# An antibody Fv against a KilA-N domain protein

The target was a KilA-N DNA-binding domain-containing protein from Pseudomonadaceae.

Target sequence: MSTVDPITFAGTETLSLRQLDELNGLPKGTNFRWFKVCEADLVERVDYFLLPADEHQELIDRLKADGRIYPSTRHLLLLTRRGYQQLRQRSLS

Starting Fv: VH: EVQLQQSGAELVRPGALVKLSCKASGFTLTKYILHWVKQRPEQGLELIGWIVPKDGYTIYDPKFQDKASITADTSSNTAYLQLSSLTSEDTAVYYCARLGSRSTFYWGQGTTLTVSS VL: DIKMTQSPSSMSASLGESVTITCKASRDLVNLLSWYQQKPWKSPKTLIYYAKSLADGVPSRFSGSGSGQDYSLTISSLESDDTATYYCLQLYDLLITFGSGTKLELK

Predicted structure:
């Protein structure tokens, strides 16, 4: 993880969709599409956190200012290590 | 309608083993995290642990790691709490609770366990 | 371990009054704190989630405030139905912890 600065949330290290797309050299939106494909098989709080804008605006604004999430982010999606492993499995198929 | 129906009250002797159940209706356990919580009248609420029923992944509060065993049976949509080597300190109401969206819980009605000589 | 210090442990108040219950955490919870109401012989009921958001069906006289390590539940215009024990709960850590509870009785 040479340039990634994980986001600590709920006592867990997480990565945003932007961080995952950039870490893997993928176009914007790639990991979001994979998330939507496997969302039904993921467990919130174990595999991902979905943080609504109206309840987490201060954090979202700070992460946008830091460049760690896309400026277009409305609801913040954070993937745990376990959740990212699920997305990676889908990307190989 | 979402419901968590817990098994009935238990009266048991010290040293015994008991298995409490929590049956879900109106939703499937495989999508959620299920918690077990102990409440003694003057001690408040304590987490025992939780399970991801989809794959059996469990986490226990260290205080209960040698006391409790949490399992789930997805075919019956039921979670279980097993308590071993019972003492009077285990006398309590035990709740199961589903953690849902927005980090909110749906609670079962509770099961009273009394450990008495 | 995240310690939750809830105060007061008990209180009495009159109908129509406003009361405030506080909860202090041993670390920043990033608003991952909830407030619950429990009446005798009943399971807990969610009042507030994400520190400030009102749960569905809860009267607006309940409100949550605070951030970081310090959170409060305020109940305005107390009604007799508000006699209960109130708990805060942190959901920041995967091993959730509860405040010790505040027993509210109406005079």

All structures and binding changes were computed predictions, with nothing measured in the lab.

## The Asp41 edge and Arg45 loop

Mutant 1 combined H:K54R and L:L91I (H: and L: mark the heavy and light chains, each numbered sequentially; unprefixed residues are the target's). H:Lys54, in CDR-H2, had hydrogen-bonded to the Asp41 backbone, and the L:Leu91 backbone, in CDR-L3, to Arg45. Modelled against the target, the mutant showed essentially unchanged affinity, and the starting design remained the parent. H:Arg54 added an Asp41 salt bridge and an Ala40 backbone bond, perhaps offset by H:Lys31 losing its bond to Leu42.

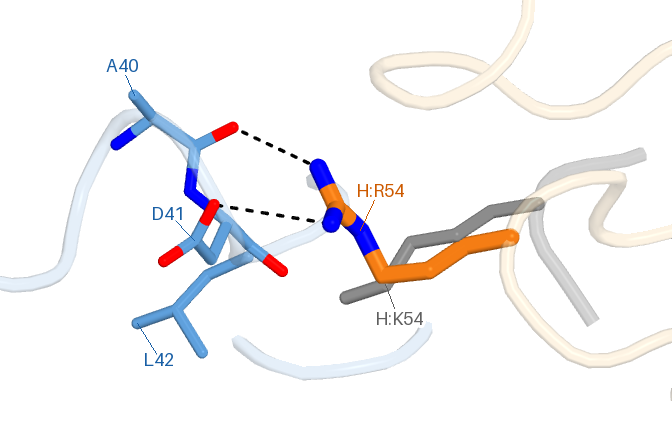
H:K54R near Ala40, Asp41 and Leu42, with the old side chain gray, the new one orange and target residues blue. Each close-up shows one of several predicted models, with close polar atoms joined by dashes; the discussion ignores those that don't recur across predictions.

Mutant 2 joined H:K54R with L:S53Y and L:D93L. L:Ser53, in CDR-L2, had hydrogen-bonded to Glu55, and the L:Asp93 backbone to Arg45. The predicted effect on binding was neutral, and the parent stayed. L:Tyr53 packed on Glu55 and bonded to the Asp54 backbone, but H:Lys31 lost both its backbone partners. L:Leu93 kept the Arg45 bond, which needed no particular side chain.

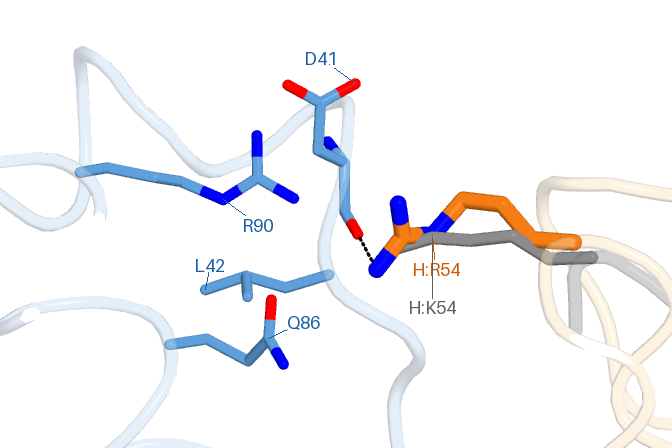
H:K54R with Asp41, Leu42, Gln86 and Arg90.

Mutant 3 carried H:S103Y, L:S53Y, L:L91I and L:L94Q. H:Ser103, in CDR-H3, had made no stable contact, L:Leu94 had grazed Ala10, Thr12 and Arg45, and the other two had bonded to Glu55 and Arg45. It outperformed the parent in the model and replaced it. H:Tyr103 hydrogen-bonded to Glu44 and packed on Glu44, Arg45 and Phe49. A ring reaching surface that serine could not was the likeliest explanation, though it was not isolated.

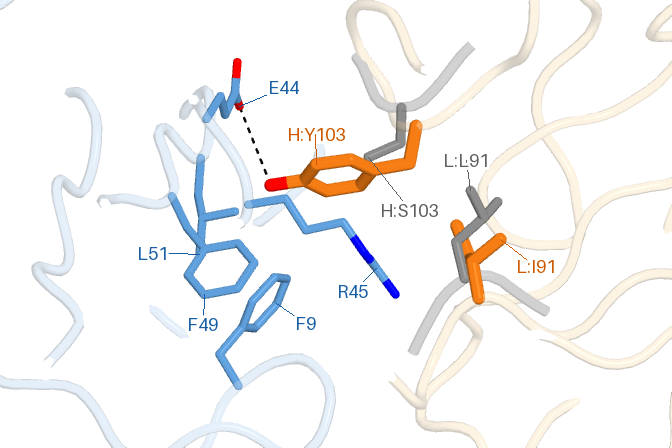
H:S103Y and L:L91I with Phe9, Glu44, Arg45, Phe49 and Leu51.

Mutant 4 introduced H:D55E, H:L99Y and L:Y92K. H:Asp55 had formed a salt bridge with Arg82, H:Leu99 had packed on Arg45, and L:Tyr92 on Ala10 and Gly11. The set was expected to lower affinity sharply and was dropped. No reliable complex emerged, so the cause was uncertain, but lysine would poorly replace a ring lying against such small residues.

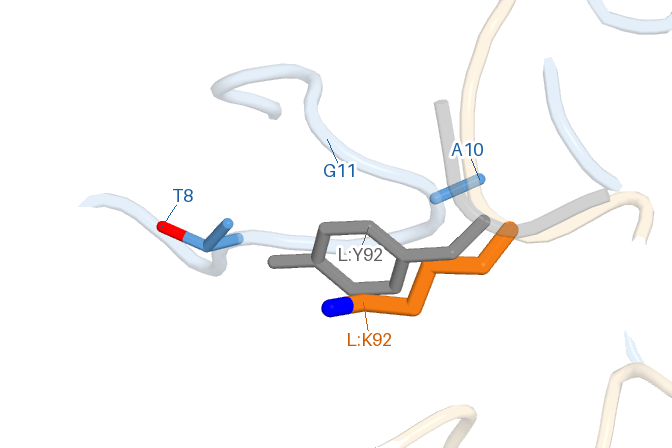
L:Y92K beside Thr8, Ala10 and Gly11.

Mutant 5 paired the reversion H:Y103S with L:I91E, changing the ring on Glu44, Arg45 and Phe49 and a residue whose backbone bound Arg45. The predicted outcome was a loss of affinity, so the parent stood. H:Ser103 hydrogen-bonded to Arg45 but lost the packing, while L:Glu91 kept the backbone bond without forming a salt bridge. This supported a role for the ring, although the glutamate may also have been costly.

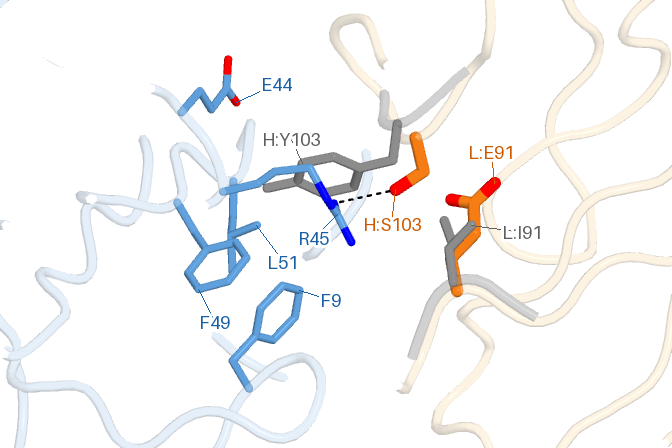
H:Y103S and L:I91E with Phe9, Glu44, Arg45, Phe49 and Leu51.

## Val46, Arg82 and their surroundings

Mutant 6 comprised H:K31L, H:I33Y and L:D93Q. In CDR-H1, H:Ile33 had packed on Val43, Arg45 and Val46, and H:Lys31 had brushed Ala40 and Val43; L:Asp93 had only skimmed Arg45. Predicted affinity fell steeply, and the mutant was discarded. Its placement was uncertain, but tyrosine may have been too large for the space isoleucine filled.

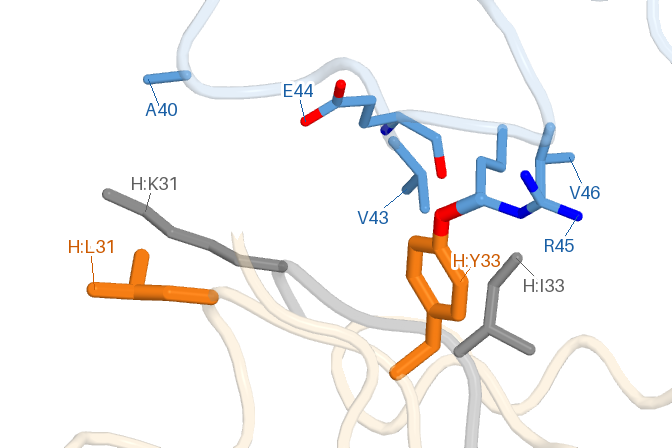
H:I33Y and H:K31L with Ala40, Val43, Glu44, Arg45 and Val46.

Mutant 7 combined H:D55V, H:Y57R, L:Y49Q and L:I91L. H:Asp55 had paired with Arg82, which H:Tyr57 lightly touched; framework residue L:Tyr49 had bonded to Glu55, and the L:Ile91 backbone to Arg45. Modelling showed a large loss of affinity, and the parent was kept. No dependable pose was found. Removing an acid and adding a base beside Arg82 plausibly turned attraction into repulsion.

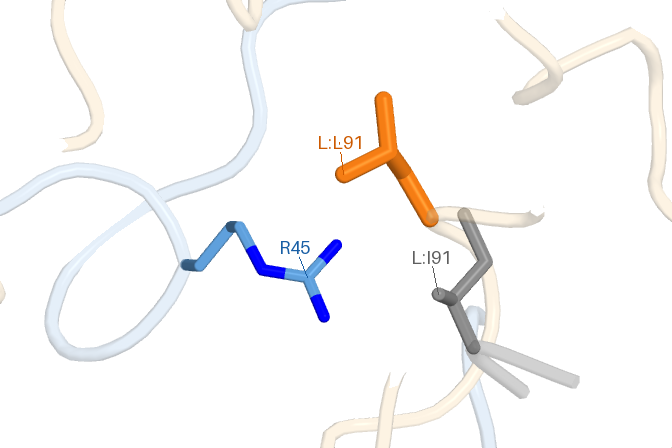
L:I91L next to Arg45.

Mutant 8 carried H:T30V, H:D55V, H:Y103I and L:Y49P. H:Thr30 had grazed Val43, while the others had held Arg82, the Glu44 patch and Glu55, respectively. The computed effect was strongly detrimental, and nothing was retained. The complex was again unresolved. Three polar contacts had been removed at once, and proline may have distorted the framework.

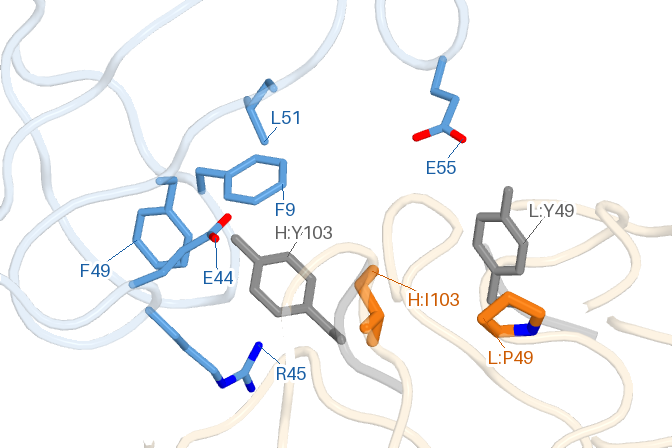
H:Y103I and L:Y49P, laid onto the parent's pose, with Phe9, Glu44, Arg45, Phe49, Leu51 and Glu55.

## Phe9, His56 and the interface rim

Mutant 9 brought together H:K54R, L:L32Y, L:Y50F and L:D93L. H:Lys54 had packed on Asp41, L:Leu32 in CDR-L1 on Phe9 and Ala10, and L:Tyr50 on Glu55 and His56; L:Asp93 had little contact. It was predicted to outperform the parent and took its place. L:Tyr32 packed on Phe9 and His56 and hydrogen-bonded to the latter, while L:Phe50 stayed on Glu55. H:Arg54 formed a salt bridge with Asp41, and L:Leu93 packed on Ala10 and bound Arg45 through its backbone. Those two substitutions had been neutral in mutant 2, which pointed tentatively to L:Tyr32, whose ring and hydroxyl suited an aromatic, partly polar patch.

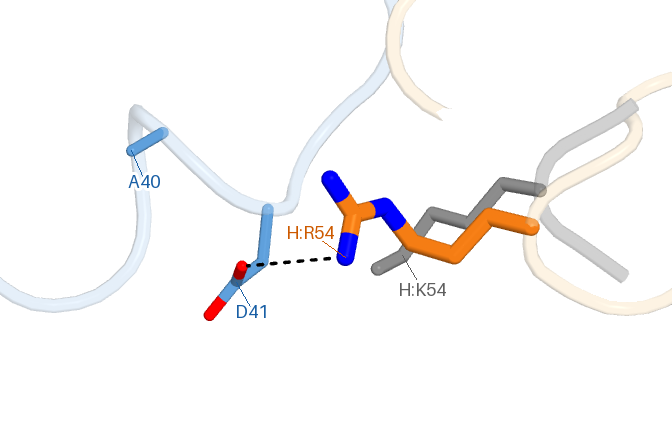
H:K54R beside Ala40 and Asp41.

Mutant 10 introduced H:R54Y, L:Y53A and L:L93Y, at residues that had engaged Asp41, Glu55, and Ala10 with Arg45, respectively. These were expected to lower affinity and were not kept. H:Tyr54 lost the salt bridge and L:Ala53 lost steady contact, which apparently outweighed the new packing of L:Tyr93 on Gly11.

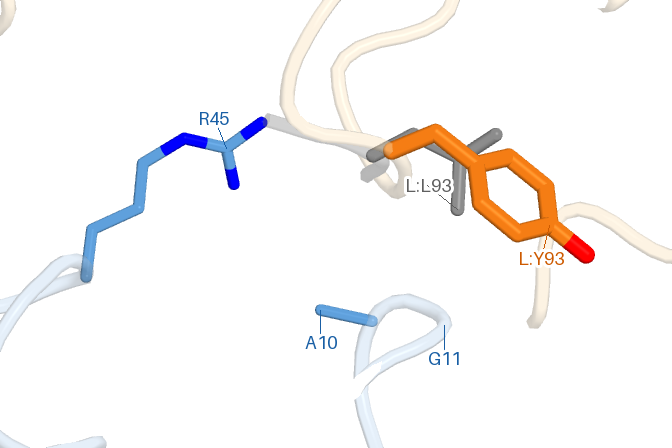
L:L93Y with Ala10, Gly11 and Arg45.

Mutant 11 comprised H:V52E, H:Y103W and L:Q94D. H:Val52 had packed on Val46, H:Tyr103 now rested only lightly on its patch, and L:Gln94 had bonded to the Arg45 backbone. The prediction was a large loss of affinity, leaving the parent in place. There was no trustworthy pose, but burying a charge against Val46 was a likely penalty.

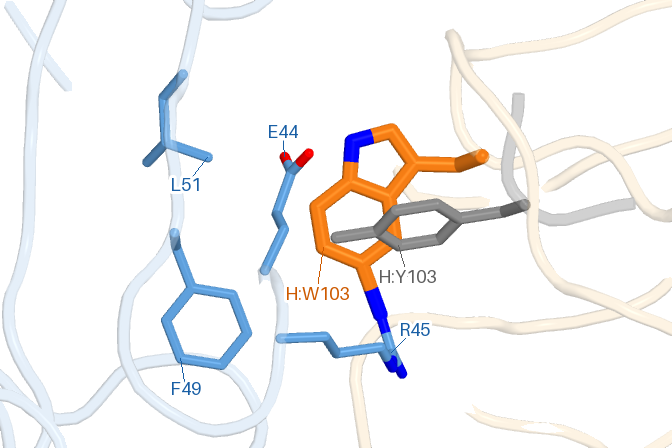
H:Y103W with Glu44, Arg45, Phe49 and Leu51.

Mutant 12 paired H:Y103F with L:Y32K, changing the tyrosine near Glu44 and the one on Phe9 and His56. Predicted affinity dropped sharply, and both were rejected. The binder could not be placed reliably. Losing the well-engaged L:Tyr32 ring seemed the greater disruption, though the missing hydroxyl at H:103 could have contributed.

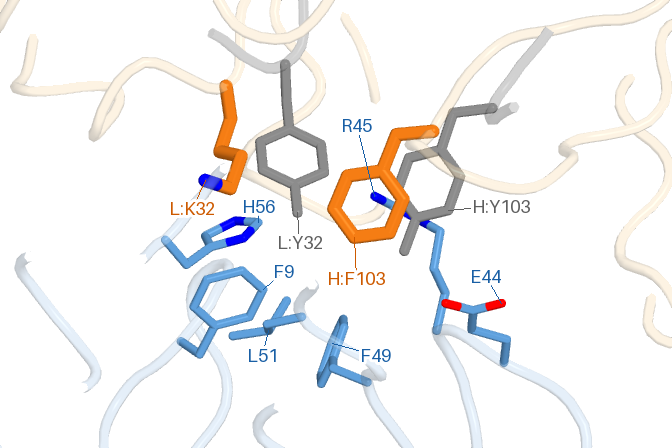
H:Y103F and L:Y32K with Phe9, Glu44, Arg45, Phe49, Leu51 and His56.

## Around Arg45 and Glu55

Mutant 13 combined H:L29F, H:L99D and H:S101D. Only H:Leu99 had touched the target, marginally, at Arg45. Modelling showed a gain in affinity, and this became the parent. H:Asp99 formed a salt bridge with Arg45, while the other two made no stable contact. Pairing that arginine's charge probably explained the gain.

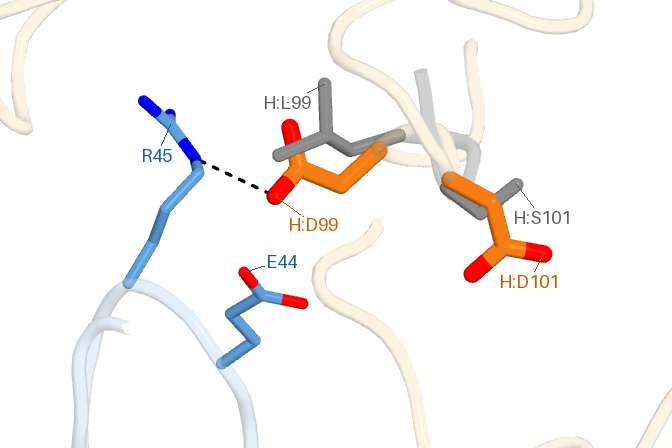
H:L99D and H:S101D near Glu44 and Arg45.

Mutant 14 carried H:W50Y, L:F50S and L:Q94F. H:Trp50 had packed on Val46, L:Phe50 on Glu55, and L:Gln94 had bonded to the Arg45 backbone. The predicted effect was severely detrimental, so the parent stayed. No credible complex formed. Shrinking two aromatic residues and removing a hydrogen-bonding amide could each have contributed.

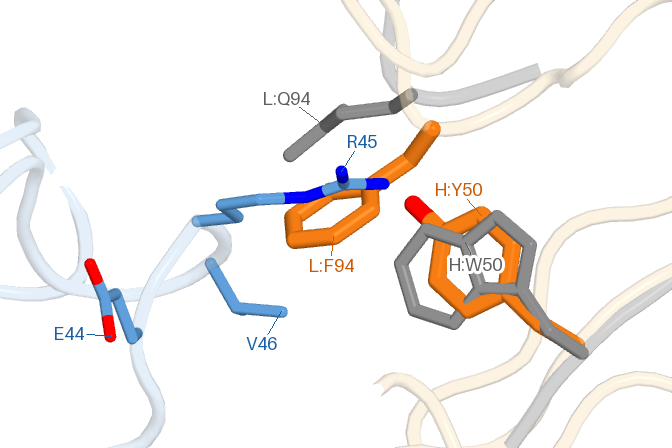
L:Q94F and H:W50Y with Glu44, Arg45 and Val46.

Mutant 15 introduced H:G56S, H:F105L and L:K52H. L:Lys52 had formed a salt bridge with Glu55, and the others had no lasting contact. It outperformed the parent in the prediction and was carried forward. L:His52 only grazed Glu55, while H:Lys31 gained packing on Leu42 and H:Ile33 on Arg45. The substituted residues' contacts did not explain the gain; the loops may have settled differently.

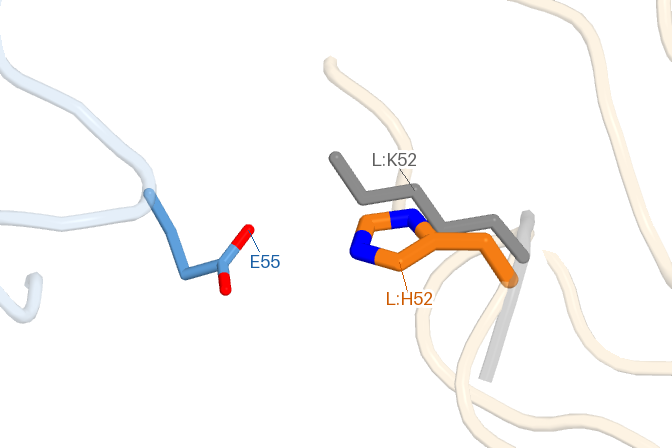
L:K52H beside Glu55.

Mutant 16 comprised H:D99Y, H:Y103H, L:Y32I and L:L93I. The old residues had supplied the Arg45 salt bridge, a bond to the Leu50 backbone, contacts with Phe9 and His56, and packing on Ala10, respectively. The set was expected to lower affinity greatly and was dropped. Much packing survived, but the salt bridge and the hydrogen bonds to Leu50 and His56 vanished, suggesting that packing alone was insufficient.

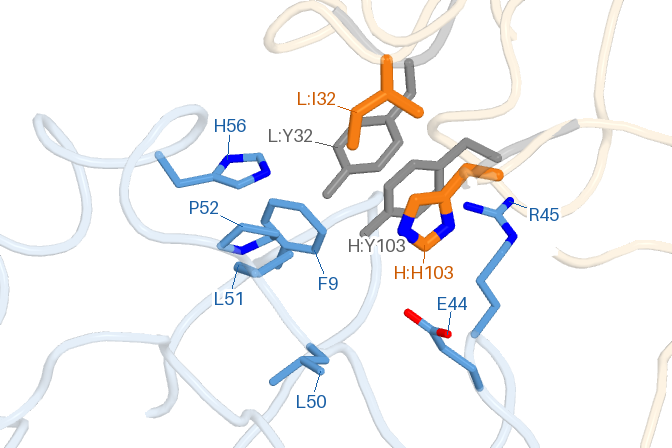
L:Y32I and H:Y103H with Phe9, Glu44, Arg45, Leu50, Leu51, Pro52 and His56.

Mutant 17 combined H:V52A, H:D99L, L:F50A and L:Y53K. H:Val52 had packed on Val46, H:Asp99 had paired with Arg45, and L:Tyr53 had bonded to and packed on Glu55; L:Phe50 had no stable contact in this parent. The computed outcome was a large loss of affinity, and the parent stood. H:Ala52 scarcely reached Val46, and H:Leu99 merely packed on Arg45. New salt bridges from L:Lys53 to Asp54 and Glu55 did not compensate, perhaps because exposed ion pairs contribute little.

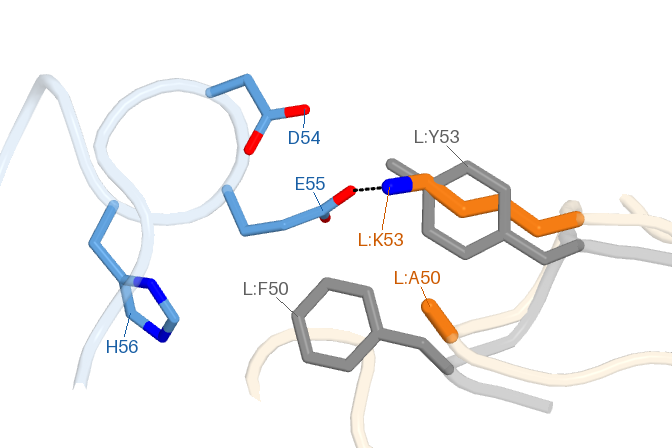
L:Y53K and L:F50A with Asp54, Glu55 and His56.

Mutant 18 paired H:P53A in CDR-H2 with H:R102N in CDR-H3, neither position being in steady contact. Predicted affinity went up, and both were kept. The new residues made no stable contact either, but neighboring H:Val52 gained packing on Val43. Any benefit was presumably indirect, perhaps from relaxing CDR-H2.

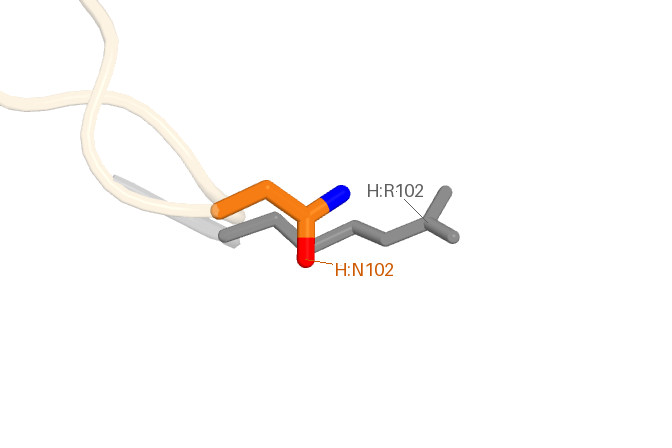
H:R102N, with no target residue close enough to draw.

## What the predictions favored

Mutant 18 was the best design overall, accumulating the substitutions of mutants 3, 9, 13 and 15 along with its own. It had a confidently modelled interface and far better predicted binding than the start.

Final Fv: VH: EVQLQQSGAELVRPGALVKLSCKASGFTFTKYILHWVKQRPEQGLELIGWIVARDSYTIYDPKFQDKASITADTSSNTAYLQLSSLTSEDTAVYYCARDGDNYTLYWGQGTTLTVSS VL: DIKMTQSPSSMSASLGESVTITCKASRDLVNYLSWYQQKPWKSPKTLIYFAHYLADGVPSRFSGSGSGQDYSLTISSLESDDTATYYCLQIYLQLITFGSGTKLELK

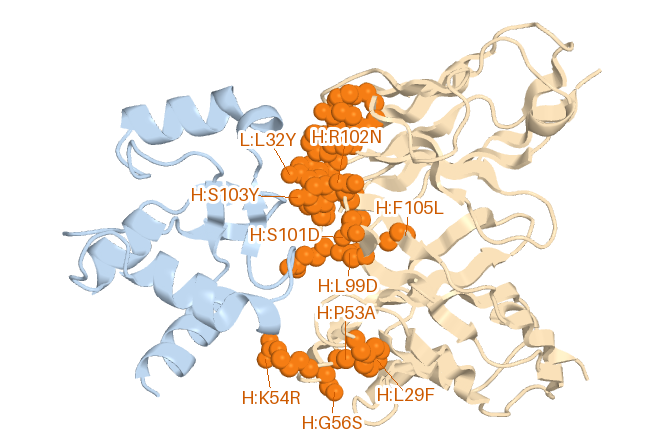
The final complex, with the target pale blue, the binder pale orange and side chains differing from the start as orange spheres.

The predictions favored surrounding Arg45 with an acid at H:99, backbone hydrogen bonds from L:91 and L:93, and an amide at L:94. Beside it, Val43 and Val46 suited hydrophobic cover from H:Ile33, H:Trp50, H:Val52 and H:Tyr57, and Arg82 suited aspartate at H:55. Tyrosines able both to pack and to hydrogen-bond were favored at H:103 (Glu44 and Leu50), L:32 (Phe9 and His56), L:53 (Glu55) and L:92 (Phe9 and Ala10). H:Arg54 ended up binding the Asp41 backbone, Asp47 and Gln86, but lay near the like charges of Arg82 and Arg90 and showed no clear benefit of its own.

Because substitutions came in groups, the cautions were inferences. The predictions argued against removing the acids facing Arg45 and Arg82, resizing or charging the residues over Val46, and trading the contact tyrosines for small or charged side chains, even when a new salt bridge resulted.